# A minibinder against a fungal N-acetyltransferase domain

The target is an N-acetyltransferase domain-containing protein from sordariomyceta.

Target sequence: MLLLRAHDCLPAELRYVRIFVYRYFLCQWAHLCFMAVNPTDSSLIGVIICKLEVHSSHSPPTRRGYIAMLAVASPFRGNGIATSLVKKAVEAMAQRNADEVVLETEETNLPAMRLYERLGFLRSKKLHRYYLNGNSAYRLALPLKKSDPDATLNSFIDDIL

Starting binder sequence: SPGGFTRFQYEFVKPVTTEILKEYPSEETAEMSKRFEKALKEGDVEELIMLFLQALTIDMKNN

Folding the sequences together gives this model.
């Protein structure tokens, strides 16, 4: 069968598509959500779900991108799929003028911490009892600066992508 | 309880998965619904994520 190659999850052979929505909750943010799809059998290998909101407590208000979920099916982990999904989502949020991208992860989730830190995310604070089971999280933040047209934004995006 | 989810993740994964499985009734989705209910009770985040991805695959194949 097609999956006999076992490595159809390689980024060069994968189709990365935006989620057209699940019509209930993603209409606003479908353009920030991506799936990694094996084009041969249409199986879903991974997903990233994001949102972009304005935080009006700042002056000027901050446009904050948020990675709400990142998942890769366990047979396909370790192939750079999660990194590719994050890069696509960050690029989409940057194109929509996000000032930063944030996420939370469990304080003990070292693989996630390493993935995001390699991509330039910085620990911004610890959130006590953040999860429903009472576990704490670190908030990771990636600042996205609006620059003079060519210098800072291009450098920042190049470092991520 | 769904121990490894944030409130947002729970309130996103549960209704999306549930609605897709209802929209495409079959023997497969009925079994998936039973697995999803069990995973919710046990807080089995990996199973919840797996079933969510499988439901999204079904939705994509039917659209």
């Amino acid at each position: 069968m097609l999956l006999l190659r076992a490595h159809d999850c390689l980024p060069a052979e994968l189709r990365y598509v935006r989620i057209f929505v699940y019509r209930y909750f993603l209409c606003q943010w479908a353009h920030l959500c991506f799936m990694a799809v094996n084009p041969t059998d249409s199986s879903l290998i991974g997903v990233i779900i994001c949102k972009l909101e304005v935080h009006s407590s700042h002056s000027p208000p901050t446009r904050r991108g948020y990675i709400a979920m990142l998942a890769v099916a366990s047979p396909f982990r370790g192939n750079g799929i999660a990194t590719s999904l994050v890069k696509k989502a960050v690029e989409a949020m940057a194109q929509r003028n996000a000032d930063e991208v944030v996420l939370e992860t469990e304080e003990t989730n070292l693989p996630a911490m390493r993935l995001y830190e390699r991509l330039g995310f910085l620990r911004s604070k610890k959130l006590h009892r953040y999860y429903l089971n009472g576990n704490s999280a670190y908030r990771l933040a990636l600042p996205l600066k609006k620059s003079d047209p060519d210098a800072t934004l291009n450098s920042f995006i190049d470092d991520i992508l | 309880s769904p121990g490894g989810f944030t409130r947002f993740q729970y309130e996103f994964v549960k209704p999306v998965t549930t609605e897709i499985l209802k929209e495409y009734p079959s023997e497969e989705t009925a079994e998936m619904s039973k697995r999803f209910e069990k995973a919710l009770k046990e807080g089995d985040v990996e199973e919840l994520i797996m079933l969510f991805l499988q439901a999204l695959t079904i939705d994509m194949k039917n659209n």

All structures and outcomes described here are computational predictions for the binding interface, not measurements.

## Design 1: Leu53Phe

Leu53Phe seems to leave predicted affinity intact. Leu53, in the binder's third helix, rests against the target's Val47 and Ala73. Phenylalanine reaches further, adding Leu44 through Gly46, Ala71 and Val72, so this nonpolar patch apparently accepts a ring without rewarding it. Leucine stays.

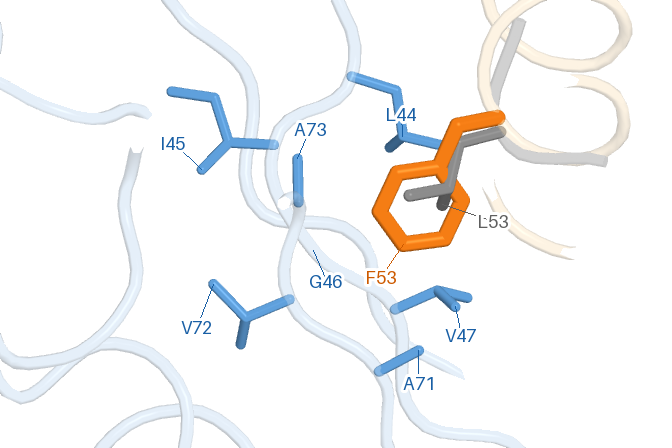
Leu53Phe near the target's Leu44, Val47 and Ala73, with the old side chain gray, the new one orange and target residues blue. The close-ups each come from a single predicted structure, whose polar contacts are dashed; the discussion ignores those that don't recur across predictions.

## Design 2: Phe12Trp and Leu53Arg

Swapped into the parent sequence, Phe12Trp and Leu53Arg severely impair predicted binding. Phe12, in the first helix, normally meets the target's Leu26 and Ile49, but this variant cannot be placed reliably. Either a larger ring there or a charge against the target's Val47 could be responsible. Neither change is kept.

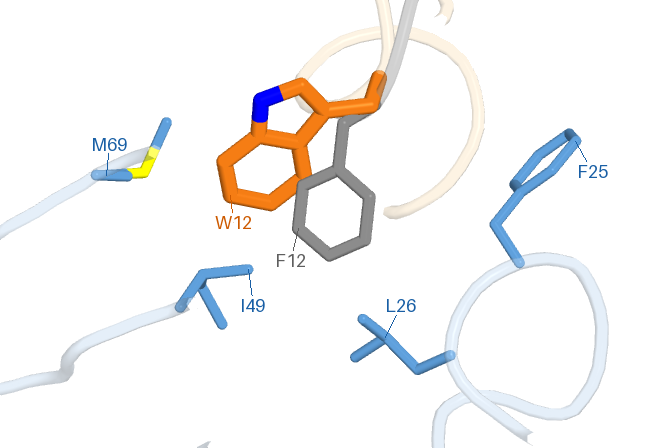
Phe12Trp, laid onto the earlier pose, with the target's Phe25, Leu26, Ile49 and Met69.

## Design 3: Lys61His

When Lys61His enters the binder, computed affinity holds. Both side chains lie against the target's Ser42, and histidine adds a hydrogen bond to its backbone. Such an exposed bond may gain little over bonding to water. Lysine remains.

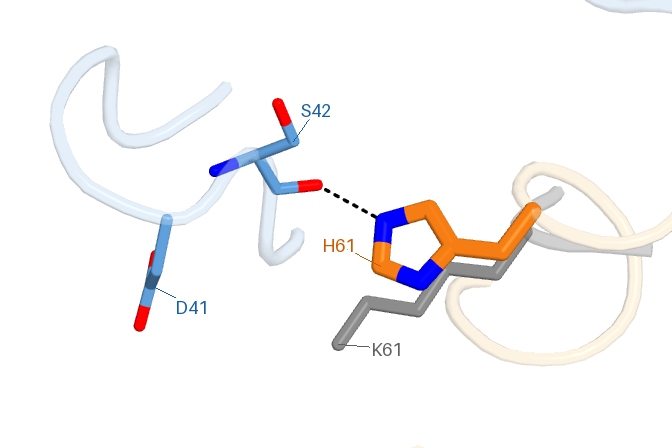
Lys61His beside the target's Asp41 and Ser42.

## Design 4: Phe36Leu and Phe52Leu

Here Phe36Leu and Phe52Leu are examined, and predicted binding is diminished. Phe36, in the second helix, has no persistent target contact, while Phe52 only grazes the target's Val47 and Met69. The variant's pose is uncertain. Smaller side chains might loosen the binder's own core, but their effects cannot be separated. Both are dropped.

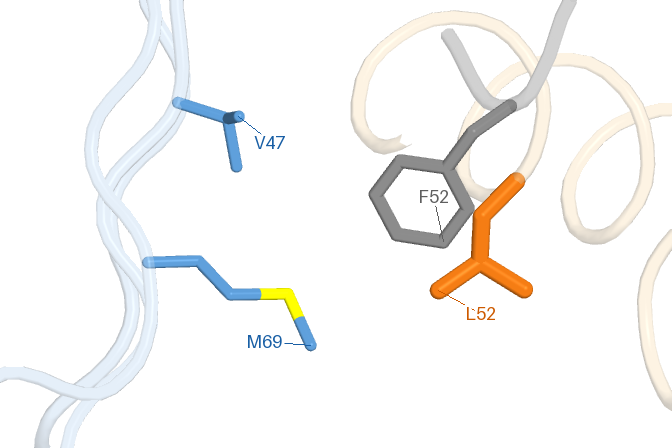
Phe52Leu with the target's Val47 and Met69.

## Design 5: Phe52Tyr

The Phe52Tyr variant is predicted to bind less tightly than the parent sequence. Again no dependable pose emerges. The added hydroxyl may be poorly accommodated near the target's nonpolar Val47 and Met69, and phenylalanine is retained.

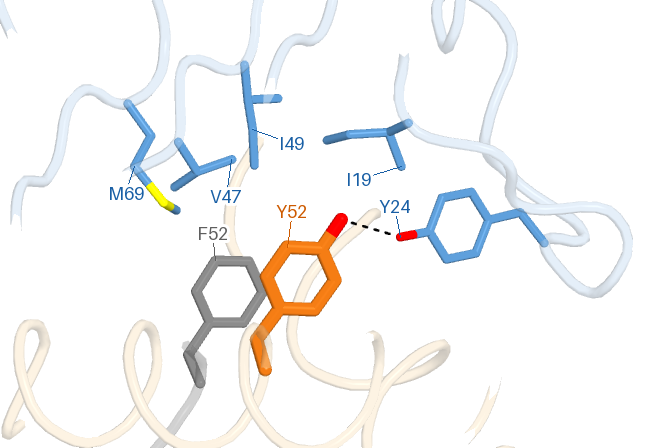
Phe52Tyr with the target's Ile19, Tyr24, Val47, Ile49 and Met69.

## Design 6: Thr17Val and Met60Tyr

Modelled affinity following Thr17Val and Met60Tyr turns out higher. Position 17 has no lasting target contact with either residue. Met60 touches the target's Met35 and Val37, whereas Tyr60 leans on Leu44 in a shifted pose. The binder's Met50 reaches the target's Ala73, while its Glu19 leaves Tyr24 and its Glu23 loses a salt bridge to Arg23. This design alone cannot apportion credit, and both changes enter the parent sequence.

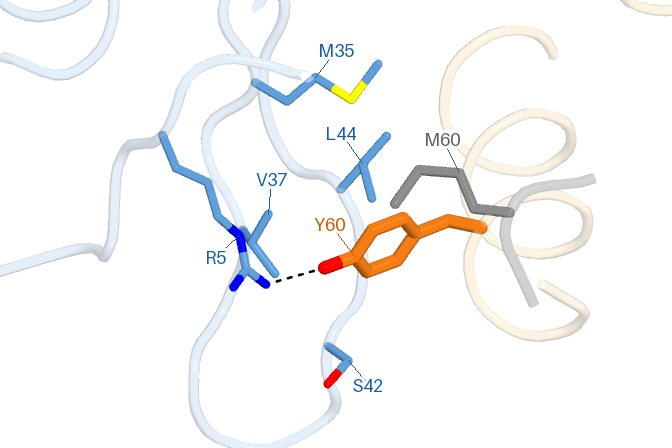
Met60Tyr among the target's Met35, Val37, Ser42 and Leu44.

## Design 7: Met50Glu

Met50Glu seems to enhance predicted affinity. Glutamate gives up methionine's contact with the target's Ala73, and the pose shifts again. The binder's Glu23 recovers its salt bridge to the target's Arg23, Phe52 settles against Val47, and Tyr60 reaches Val37. The benefit is probably indirect, through better seating of the binder. The change is carried forward.

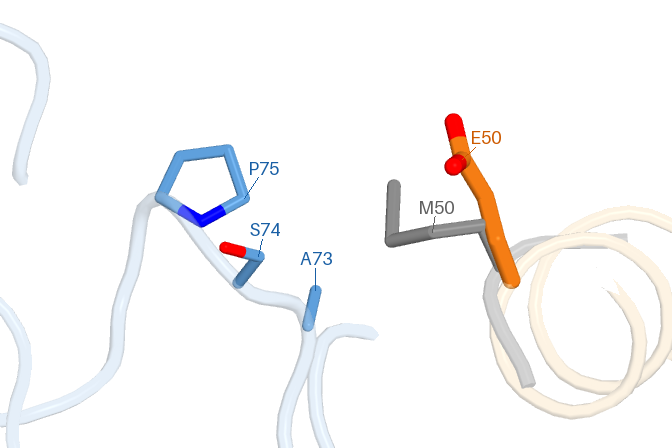
Met50Glu near the target's Ala73, Ser74 and Pro75.

## Design 8: Leu56Ile

Introduced into the parent sequence, Leu56Ile sharply weakens computed binding. Both isomers touch the target's Leu44. Elsewhere the binder's Phe8 gains the target's Lys51 and Tyr66, but Gln9 loses Met69, Tyr10 loses Leu132 and Leu53 loses Gly46. Branching close to the backbone may disturb a fit that depends on leucine's shape. Leucine stays.

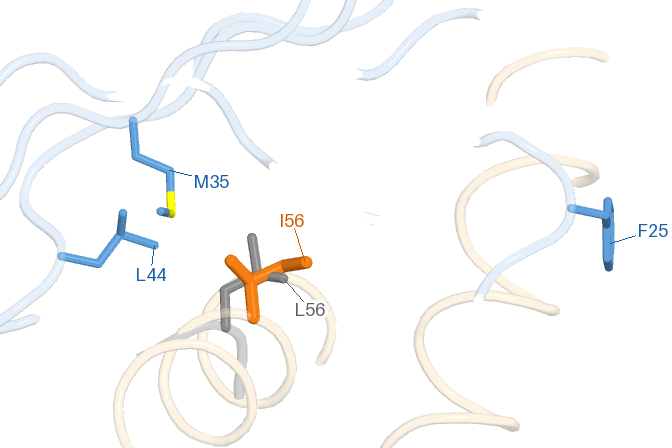
Leu56Ile with the target's Phe25, Met35 and Leu44.

## Design 9: Tyr60Glu

With Tyr60Glu in the binder, predicted affinity falls. Tyrosine covers the target's Met35, Val37, Ser42 and Leu44. Glutamate keeps only Leu44 of these and forms salt bridges with Arg15 and Arg18. As the pose moves, the binder's Val16 gains the target's Tyr22 and Tyr10 loses Leu132. Ion pairs apparently fail to repay the lost nonpolar cover, so tyrosine remains.

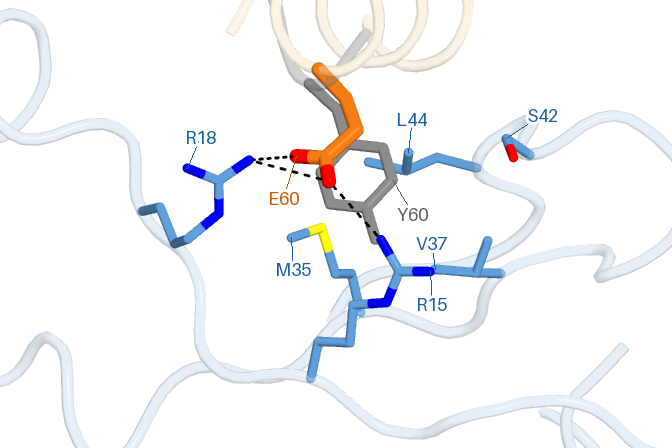
Tyr60Glu with the target's Arg15, Arg18, Met35, Val37 and Leu44.

## Design 10: Thr6Ile

Thr6Ile is examined next, and modelled binding is greatly diminished. Thr6, in the loop preceding the first helix, nestles against the target's Tyr130 and Tyr131. Isoleucine holds neither, and the binder's Tyr10 loses the target's Leu132. Threonine often caps the start of a helix with its hydroxyl, which may matter here. The change is discarded.

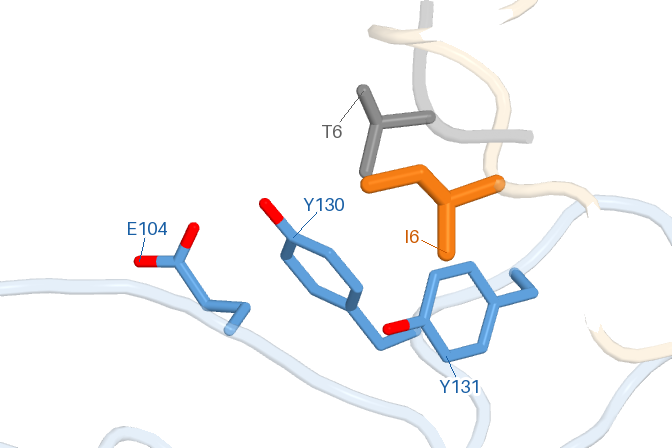
Thr6Ile with the target's Glu104, Tyr130 and Tyr131.

## Design 11: Phe8Val and Lys61His

The variant with Phe8Val and Lys61His is expected to bind less tightly than the parent sequence. Valine loses Phe8's contact with the target's Ala68. Histidine trades the hydrogen bond Lys61 now makes to the target's Asp41 backbone for one to Ser42, and the binder's Glu23 salt bridge disappears. Since Lys61His was neutral in an earlier background, the missing ring is the likelier cause. Neither change is kept.

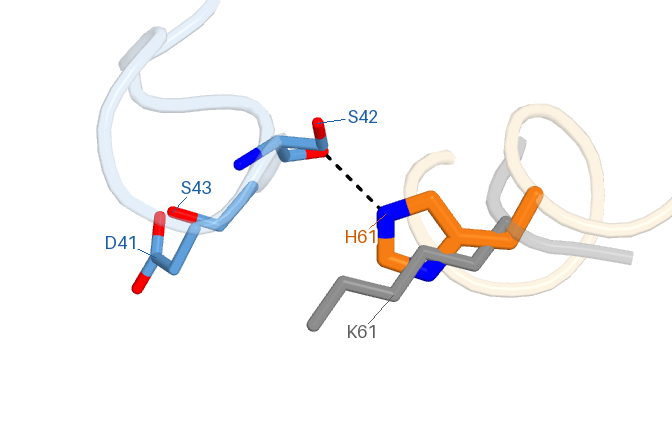
Lys61His with the target's Asp41, Ser42 and Ser43.

## Design 12: Pro15Gly

Computed affinity after Pro15Gly comes out higher. Neither residue maintains a target contact, and the binder's Tyr60 merely loses the target's Ser42, so contacts do not explain the gain. Removing proline may relieve strain in the first helix. Gly15 joins the parent sequence.

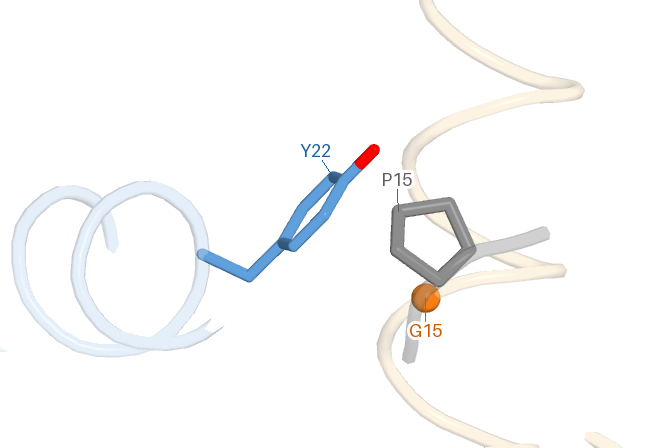
Pro15Gly near the target's Tyr22.

## Design 13: Thr57Ile

Thr57Ile appears to reduce predicted affinity severely. Thr57 touches the target's Ser43 and hydrogen-bonds to the Leu44 backbone, a bond that isoleucine's side chain cannot make. Ile57 and the binder's Leu53 both contact the target's Leu44, but Tyr60 loses it and Lys61 loses its bond to Asp41. The hydroxyl probably anchors this end of the helix, and threonine stays.

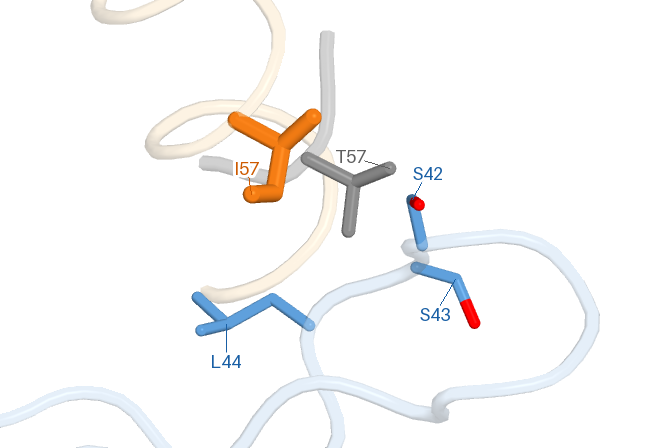
Thr57Ile against the target's Ser42, Ser43 and Leu44.

## Design 14: Leu53Ile and Tyr60Leu

Placed in the parent sequence, Leu53Ile and Tyr60Leu impair predicted binding. Ile53 keeps the target's Ala73 but exchanges Gly46 and Val47 for Leu44. Leu60 retains Val37 while losing Met35 and Leu44. Both residues remain hydrophobic, which suggests that shape and reach matter, though neither change can be singled out. Both are dropped.

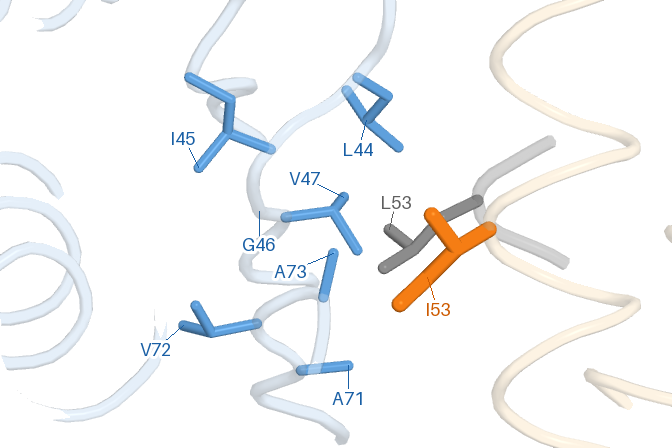
Leu53Ile with the target's Leu44, Gly46, Val47 and Ala73.

## Design 15: Phe5His

When the binder carries Phe5His, modelled affinity drops steeply. Phe5 makes a backbone-to-backbone hydrogen bond with the target's Leu132. His5 loses it and only brushes Tyr131, while the binder's Phe8 leaves the target's Ala68. Histidine has the same backbone, so the nonpolar ring presumably helps position this loop. Phenylalanine remains.

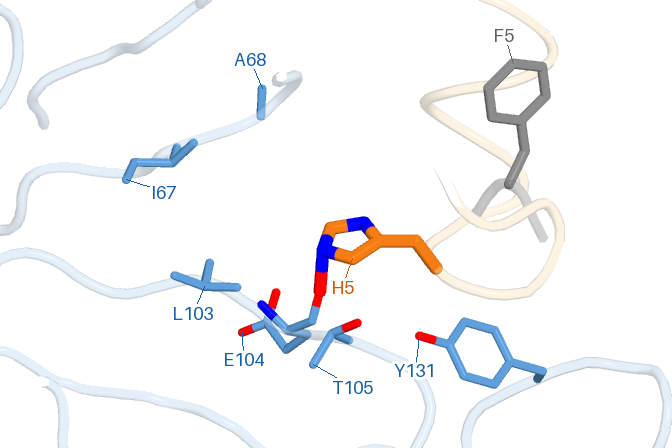
Phe5His, with the old binder laid onto the new pose, near the target's Ala68, Glu104 and Tyr131.

## Design 16: Leu56Tyr

Here Leu56Tyr is examined, and predicted binding is much diminished. Tyrosine still touches the target's Leu44, but the pose shifts, and the target's Met69 meets the binder's Phe12 in place of Gln9. Taken with Leu56Ile, this suggests a site that tolerates neither altered branching nor extra bulk. The change is discarded.

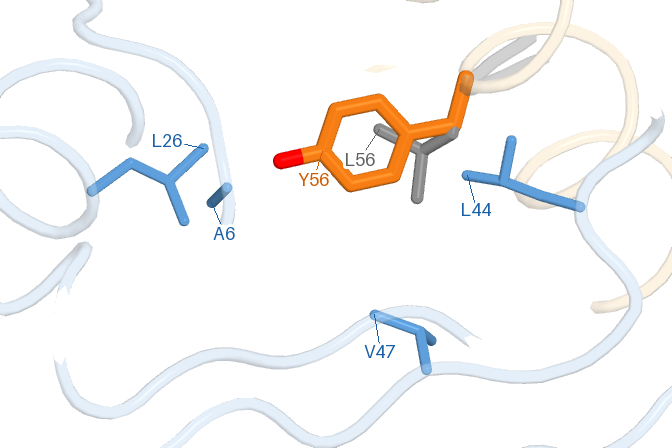
Leu56Tyr with the target's Ala6, Leu26, Leu44 and Val47.

## Design 17: Phe5Arg and Val13Thr

The variant with Phe5Arg and Val13Thr is predicted to bind far less tightly than the parent sequence. Arg5 loses the backbone bond to the target's Leu132 and only skims it, Met69 and Tyr131. Thr13 weakens valine's contact with the target's Met69. The result echoes Phe5His, although the share due to Val13Thr is unknown. Neither is kept.

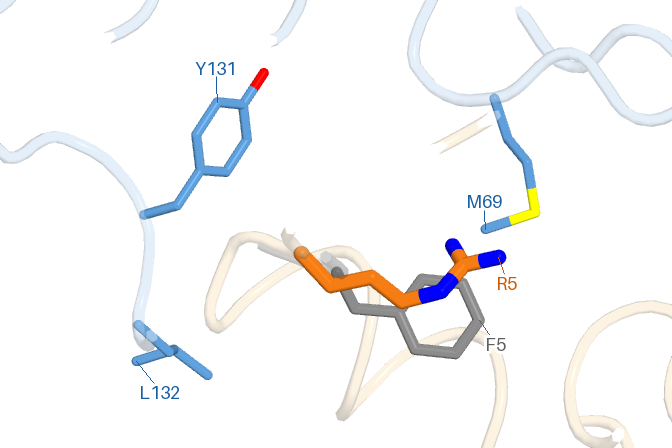
Phe5Arg with the target's Met69, Tyr131 and Leu132.

## Design 18: Phe12Arg

Computed affinity following Phe12Arg turns out much lower. Phe12 sits among the target's Tyr22, Phe25, Leu26 and Ile49, whereas arginine keeps only Phe25. A flexible, charged side chain is probably a poor substitute for a flat ring in this hydrophobic pocket. Phenylalanine stays.

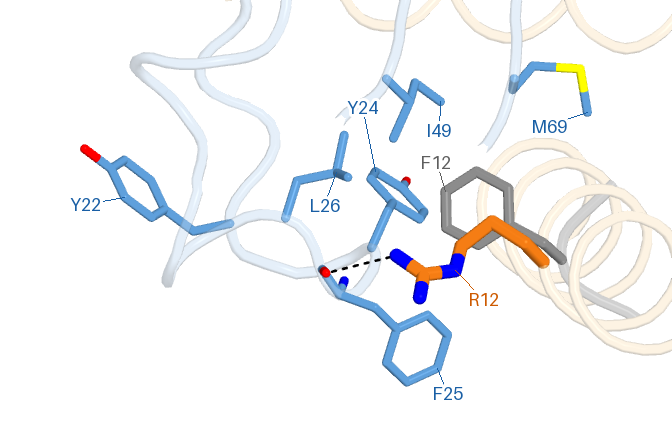
Phe12Arg among the target's Tyr22, Phe25, Leu26 and Ile49.

## Design 19: Val17Thr

Val17Thr seems to leave predicted affinity unchanged. Neither residue engages the target persistently. This reversal suggests that Met60Tyr supplied the gain in Design 6, although the background has since changed. Valine is retained.

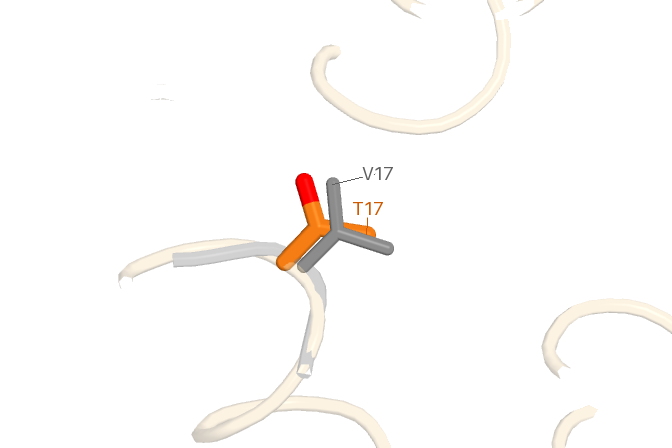
Val17Thr, with no target residue close enough to be drawn.

## What the target wants from a binder

The best design carries Pro15Gly, Thr17Val, Met50Glu and Met60Tyr. It is predicted to bind far better than the starting binder, and its interface is modelled with confidence.

Final binder sequence: SPGGFTRFQYEFVKGVVTEILKEYPSEETAEMSKRFEKALKEGDVEELIELFLQALTIDYKNN

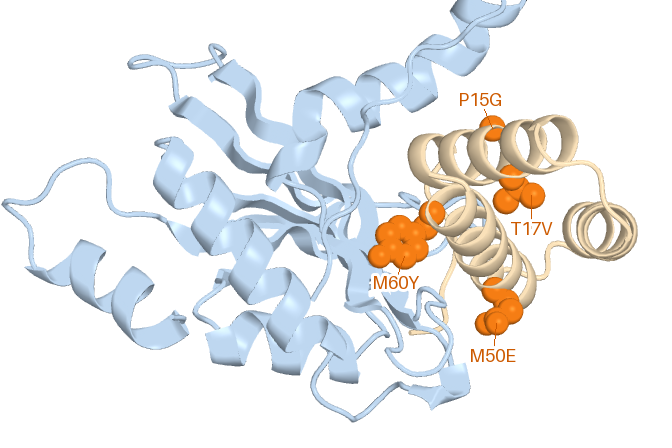
The final complex, with the target pale blue, the binder pale orange and side chains that differ from the start shown as orange spheres.

The predictions favor closely fitted nonpolar side chains across the middle of the interface. In the binder's first helix, Phe12 fills the pocket formed by the target's Tyr22, Phe25, Leu26 and Ile49, probably helped by Phe8 against Phe25 and Ala68. In the third helix, the preferred residues are phenylalanine at 52 and leucine or phenylalanine at 53, against the target's Val47, with leucine at 56 against Leu44 and tyrosine at 60 over Met35, Val37 and Leu44.

At the ends, the predictions favor residues that preserve backbone pairing and close polar fits. The binder's Phe5 and Thr6 hold the target's Tyr130 to Leu132 loop, and Thr57 bonds to its Leu44 backbone. The binder's Gln9 also bonds to the target's Ala68, while Glu46 and Asp59 pair with Arg77 and Arg23, though these positions are untested. Outside the direct contacts, glycine at 15 and glutamate at 50 are preferred, and positions 17 and 61 tolerate the alternatives tried.

The predictions disfavor charge at binder positions 12 and 60, polar replacements for Phe5, a hydroxyl on Phe52, reshaping Leu56, and isoleucine in place of Thr6 or Thr57. Extra contacts or salt bridges do not by themselves raise predicted affinity.